# Design review: a minibinder for an Acetobacteraceae flavodoxin-like protein

The target was a flavodoxin-like domain-containing protein from Acetobacteraceae.

Target sequence: MRTLVVYYSRTGTTERIARMLAAEFGADMERIRCPGCGPGGRGLLRTILIALGLIEPPISSAAYDPATYDLVLVGTPVWAWSAAAPVRLWLRREARNLPEYAIFATAGGSSFRRAFAAIETLAGKPPRATLGLSAEAICSGRDHLATLRFSEALRPAHQRLFA

Starting minibinder: GGGDILEEMEEILELIKKILGVDNKKANKLVKEFMKRAKKIEKAIEKGKEKKALKLKKDLLDFLEDIEEKEKDKKIRLVVAAMEALIIMAF

Co-folded model of the target and the binder:
Amino acid sequence: MRTLVVYYSRTGTTERIARMLAAEFGADMERIRCPGCGPGGRGLLRTILIALGLIEPPISSAAYDPATYDLVLVGTPVWAWSAAAPVRLWLRREARNLPEYAIFATAGGSSFRRAFAAIETLAGKPPRATLGLSAEAICSGRDHLATLRFSEALRPAHQRLFA
Amino acid sequence: GGGDILEEMEEILELIKKILGVDNKKANKLVKEFMKRAKKIEKAIEKGKEKKALKLKKDLLDFLEDIEEKEKDKKIRLVVAAMEALIIMAF
């Protein structure tokens, strides 16, 4: 099963989960880049306006074509209770080429529902599975088991028998 | 000098209220409560109390989520969303 992990990560938390999932699937990885979304880019005000969807920053991500994969794992931090702007902008560009997909999200709090709904709306179809990881869950070490369960639910039945 | 994160947060929230055209008693009370809680988080960080800072951050994010879920005014919900984003981006 050819798998692609596409993600945005501001501080590395989402990227750590992306690496764990990529290892589980032998997946290619694509980081969505958003220079204007970082703390050193345009100051805190601009970052908040981006998070609220009031302005749109440029993004780049061109290494891989999602249409050539069987499964895409879409990874995002939660911003303003939604998917981060870089992920939403990527989906607006790539939804027509998106095969079956699943979502993983990281958050300071414990609410993921609206972020998952935002991604589903942009993708135009339901995800195969969703994973939400709070900062508390990650700090307590619960992220490892949660990512394994998420990965197992996504594997084809014959591969699950050998895992 | 310049660069007090709490002062910057409050300035940003006042500007967001102007941009959204929401300047009312409810929005003002929310900003005051947010700044009170954000100050406690900063103090815990400055004292090196990492577990306390994380708990206060989680408590504030839960408080903001509860308000956002119950609030009928879209503009107030956006102010609360800005508060969530500020905490995530600054702390």
């Amino acid at each position: 099963m050819r798998t692609l992990v596409v993600y945005y990560s501001r501080t590395g938390t989402t990227e750590r989960i992306a690496r764990m999932l990529a290892a589980e699937f032998g997946a290619d990885m694509e980081r969505i880049r958003c220079p204007g979304c970082g703390p050193g880019g345009r100051g805190l005000l601009r970052t908040i306006l981006i998070a609220l969807g009031l302005i749109e920053p440029p993004i780049s991500s061109a290494a891989y074509d999602p249409a050539t994969y069987d499964l895409v794992l879409v990874g995002t931090p939660v911003w303003a209770w939604s998917a981060a702007a870089p992920v939403r902008l990527w989906l607006r560009r790539e939804a027509r080429n998106l095969p079956e997909y699943a979502i993983f999200a990281t958050a300071g709090g414990s609410s993921f529902r609206r972020a998952f709904a935002a991604i589903e709306t942009l993708a135009g179809k339901p995800p195969r599975a969703t994973l939400g990881l709070s900062a508390e869950a990650i700090c307590s070490g619960r992220d490892h088991l949660a990512t394994l369960r998420f990965s197992e639910a996504l594997r084809p039945a014959h591969q699950r028998l050998f895992a | 000098g310049g660069g007090d994160i709490l002062e910057e947060m409050e300035e940003i929230l006042e500007l967001i209220k102007k941009i959204l055209g929401v300047d009312n008693k409810k929005a003002n009370k929310l900003v005051k409560e947010f700044m009170k809680r954000a100050k406690k988080i900063e103090k815990a960080i400055e004292k090196g109390k990492e577990k306390k800072a994380l708990k206060l951050k989680k408590d504030l994010l839960d408080f903001l989520e509860d308000i956002e879920e119950k609030e009928k005014d879209k503009k107030i919900r956006l102010v609360v969303a800005a508060m969530e984003a500020l905490i995530i981006m600054a702390f």

All structures and changes in binding described here came from prediction, not measurement.

1. The swap E84D shortened an acid in binder helix 4 that hydrogen-bonded to the backbone of target A80 and lay against target W81. It was predicted to boost binding, and this design became the parent for the next step. Aspartate kept both contacts, so the shorter side chain may have held the same bond with less flexibility to give up.

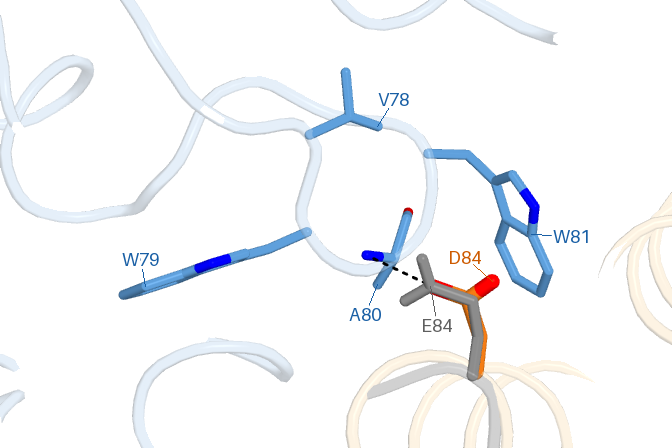
E84D beside target V78, W79, A80 and W81, with the old side chain gray, the new one orange and target residues blue. Throughout, dashed lines are the polar contacts of just the one model drawn; the text counts only contacts that most of the models share.

2. In helix 3, K58Y replaced a lysine that only grazed target S110. The design came out behind in the prediction, and the parent stood. Tyrosine met target G109 and E136 and hydrogen-bonded to the E136 backbone, while binder L61 left target G108. The new contacts perhaps did not make up for that shift or for losing a positive charge near E136.

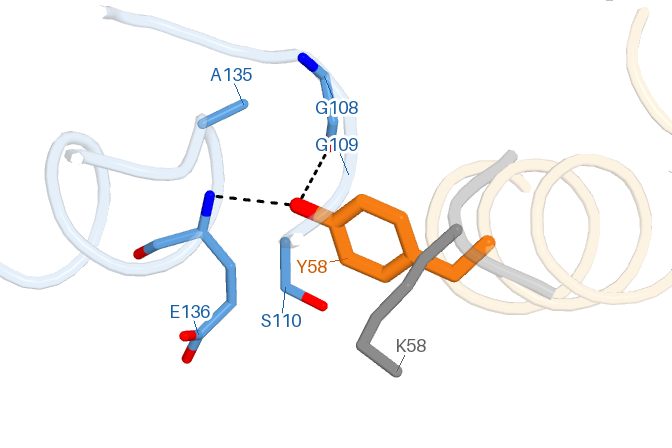
K58Y with target G108, G109, S110, A135 and E136.

3. E68R reversed the charge of a helix 3 residue that rested on target W81 and formed a salt bridge with target R114. The predicted effect was strongly negative, and the swap was dropped. Arginine still reached W81 but placed a positive charge beside R114. Repulsion was the likely cause, even though binder E69 took up a bridge to R114.

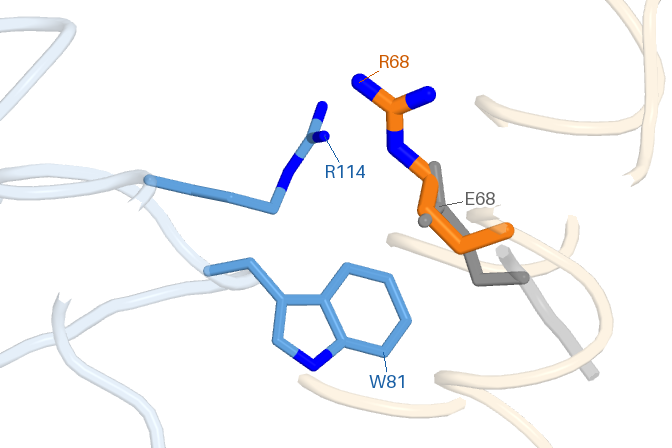
E68R with target W81 and R114.

4. M89F put an aromatic ring in helix 4, where methionine touched target R10, T47 and W79 and made a backbone hydrogen bond to R10. The swap was expected to help and joined the parent. Phenylalanine kept those contacts and added target A51, suggesting that it filled this largely nonpolar pocket more fully. Elsewhere, binder K58 gained contact with target G109 and a hydrogen bond to S110.

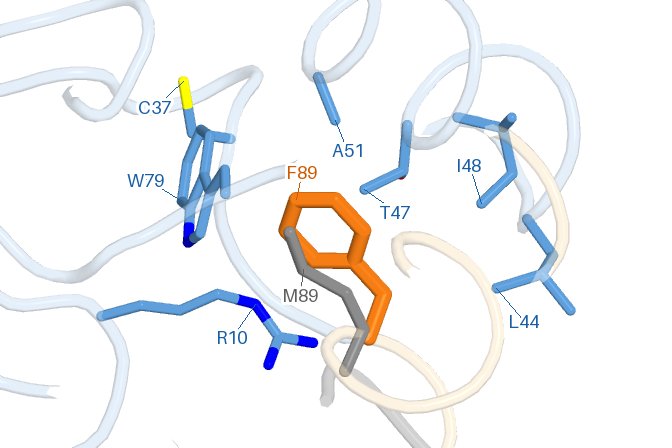
M89F among target R10, T47, I48, A51 and W79.

5. This step paired L64F in helix 3 with D84Q in helix 4. L64 had only brushed target W81, while D84 leaned on it and bonded to the target A80 backbone. Together they were predicted to diminish binding greatly, and neither was kept. F64 stayed marginal and Q84 retained the bond, but binder K58 and D62 lost hydrogen bonds to target S110. Added bulk may have displaced helix 3, though neither swap could be singled out.

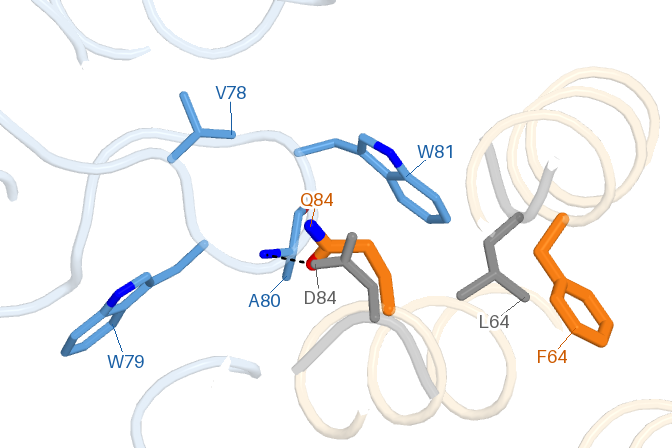
L64F and D84Q with target V78, W79, A80 and W81.

6. K58M and E68K changed helix 3 together. K58 had contacted target G109 and S110, and E68 had engaged target W81 and R114. The pair came out far behind the parent in the prediction and was set aside. M58 found no lasting contact, and K68 sat close to the like-charged R114. Repulsion would fit step 3, but the lost lysine contacts could also have contributed.

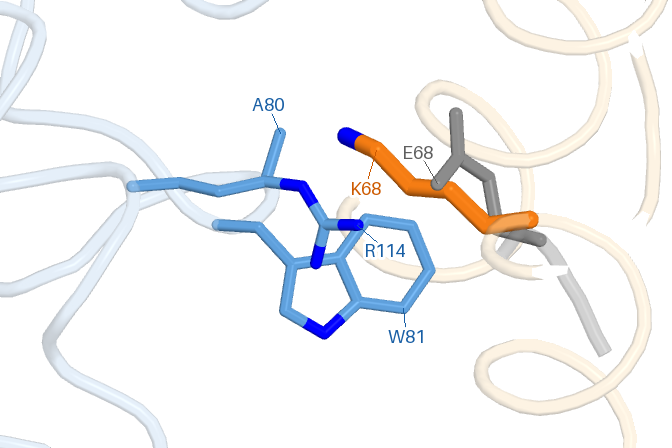
E68K with target A80, W81 and R114.

7. L54W enlarged a helix 3 residue touching target C139, while F89Y added a hydroxyl to the helix 4 ring seated among target R10, T47, A51 and W79. The combination was expected to hurt badly, so the parent stayed. W54 met target E136 instead of C139. Y89 hydrogen-bonded to W79 but lost A51 and the backbone bond to R10. Either larger residue might have fitted poorly, and the step did not separate them.

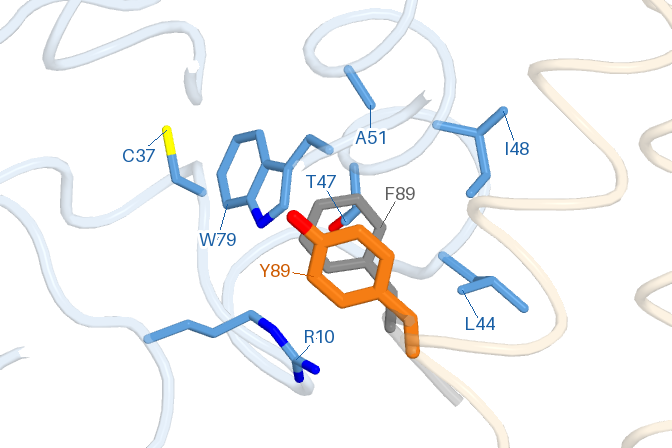
F89Y among target R10, T47, I48, A51 and W79.

8. N24S altered a binder loop residue with no stable target contact. Predicted binding was essentially unchanged, and the swap was not adopted. Serine also stayed clear of the target, which probably explained the neutral result, although binder E69 lost a salt bridge to target R113.

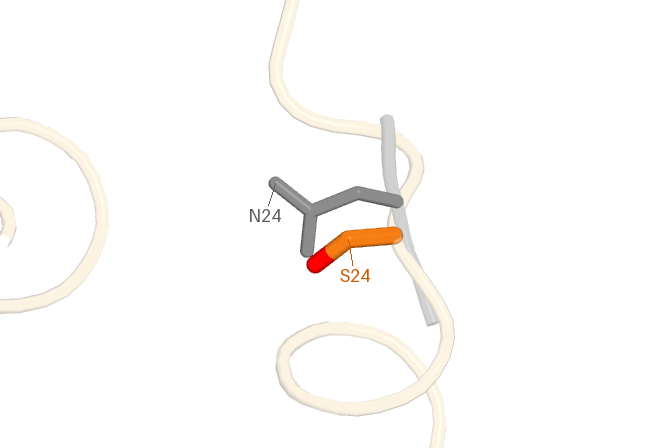
N24S, with no target residue near enough to be drawn.

9. Near the end of helix 4, A90S replaced an alanine that skimmed target L44. The design came out about level in the prediction, and the parent kept alanine. Serine made the same glancing contact, so its hydroxyl apparently had little to gain or disturb.

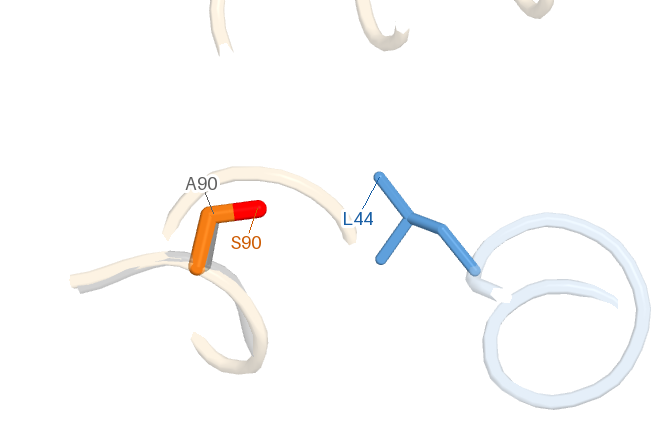
A90S near target L44.

10. D62H replaced a helix 3 aspartate that hydrogen-bonded to both the backbone and the side chain of target S110. A large negative effect was predicted, and the swap was discarded. Histidine held no steady contact, binder K58 lost target G109 and S110, and binder L54 lost target C139. The small carboxylate seemed to anchor this stretch of helix to the target loop.

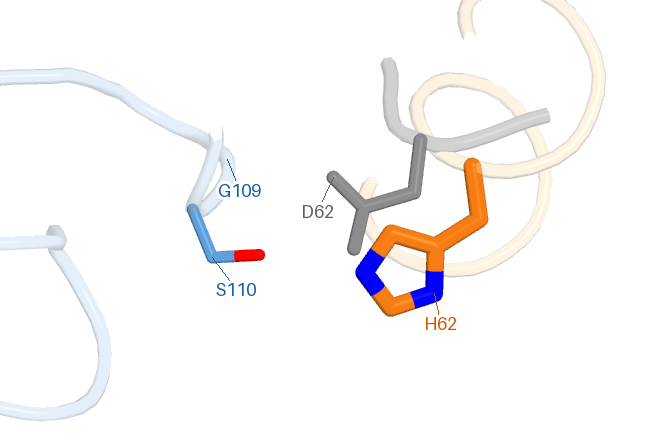
D62H with target G109 and S110.

11. K58N shortened and neutralized the helix 3 lysine that lay against target G109 and bonded to S110. It was predicted to diminish binding and was not carried forward. Asparagine made no lasting contact, and binder L54, L61 and D62 also lost contacts. As with tyrosine in step 2, the position appeared to prefer lysine's flexible reach and charged tip.

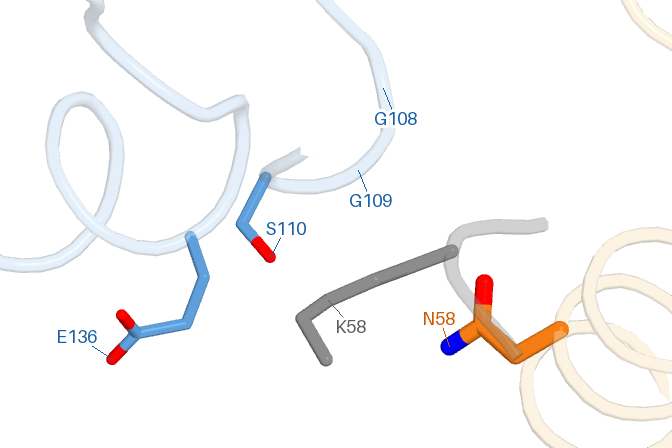
K58N with target G108, G109, S110 and E136.

12. E68R was applied to the parent now carrying F89, in which E68 still touched target W81 and paired with target R114. The swap was again expected to hurt severely and was dropped. R68 sat beside R114, and new contacts from binder E65, E69 and D84 apparently could not offset the opposing of two positive charges.

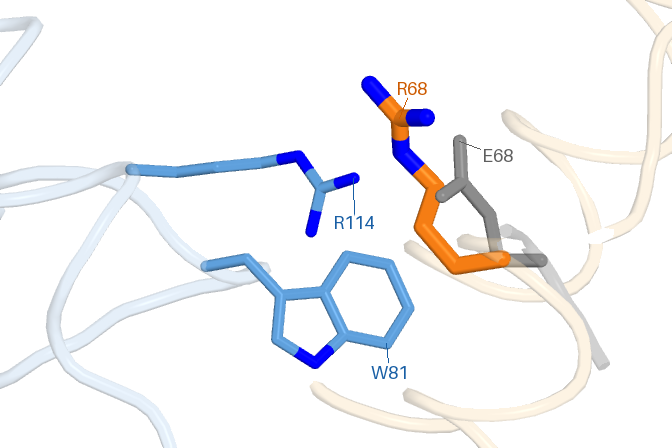
E68R beside target W81 and R114.

13. I12S removed a helix 1 side chain that lay against target L44 and L45, while L54I reshaped the helix 3 contact with target C139. The design came out ahead in the prediction and became the parent. I54 kept C139 and added target A135 and E136, and binder K51 also reached C139. S12 made only faint contacts, but binder I16 now met target L45. A closer fit at position 54 was plausible, as was a resettling of helix 1, and neither swap was tested alone.

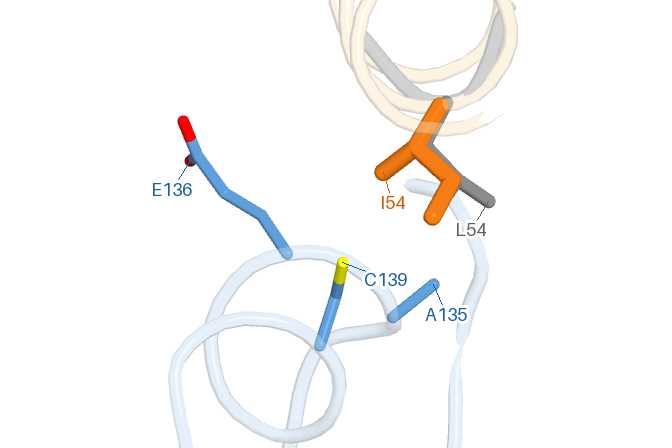
L54I with target A135, E136 and C139.

14. L86A trimmed a helix 4 leucine in contact with target L44 and I48. The predicted effect was negligible, and the parent retained leucine. Alanine kept only I48, while binder M9 reached target L44 and binder S12 reached target L45. Helix 1 may have compensated for the missing bulk.

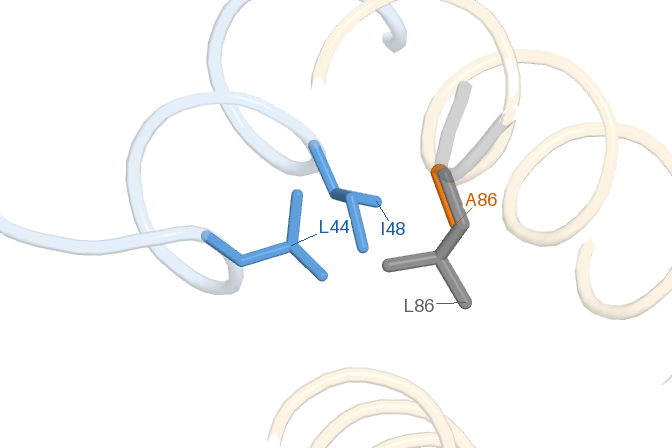
L86A with target L44 and I48.

15. A90S was made in the parent from step 13, where this helix 4 alanine had no persistent target contact. Binding was predicted to stay about the same, and the swap was left out. Serine just brushed target L44, probably too lightly to matter.

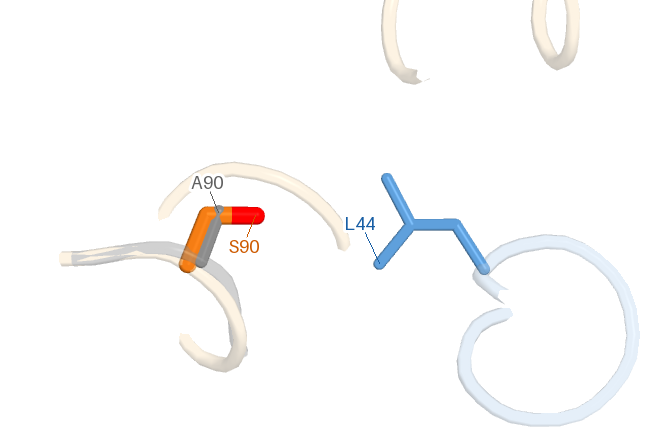
A90S beside target L44.

The best design was the parent from step 13, carrying I12S, L54I, E84D and M89F. It came out far ahead of the start in the prediction, and its interface was modelled with confidence.

Final sequence: GGGDILEEMEESLELIKKILGVDNKKANKLVKEFMKRAKKIEKAIEKGKEKKAIKLKKDLLDFLEDIEEKEKDKKIRLVVAAMDALIIFAF

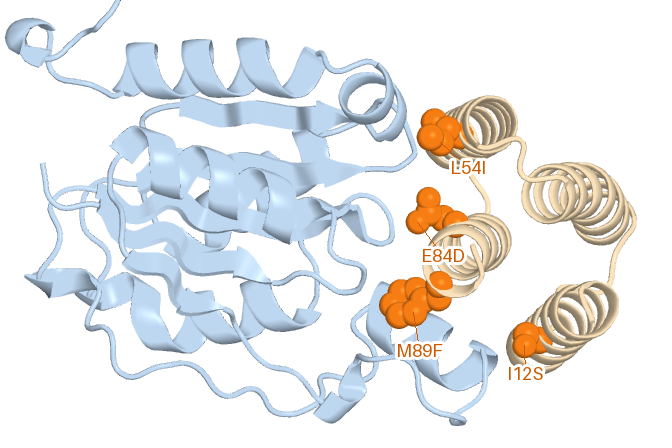
The final complex, with the target pale blue, the binder pale orange and the side chains that differ from the start as orange spheres.

On binder helix 3, the predictions favored specific polar side chains: glutamate at 68 facing target R114, aspartate at 62 bonding to target S110, and lysine at 58 beside the same loop. On helix 4, they favored a short acid at 84 for the target A80 backbone and phenylalanine at 89 for the pocket formed by target R10, T47, A51 and W79. Isoleucine at 54, against target A135, E136 and C139, was favored in combination with serine at 12. Binder L61, E65, A81 and I88 also sat in the interface but were never varied, while positions 24, 86 and 90 tolerated the small residues tried.

The predictions argued most clearly against a positive charge at 68 and histidine at 62, and also against tyrosine or asparagine at 58. The bulkier pairs L64F with D84Q and L54W with F89Y were strongly disfavored as pairs. Several disfavored designs lost hydrogen bonds to target S110, which suggested that those bonds were worth preserving even when new nonpolar contacts appeared elsewhere.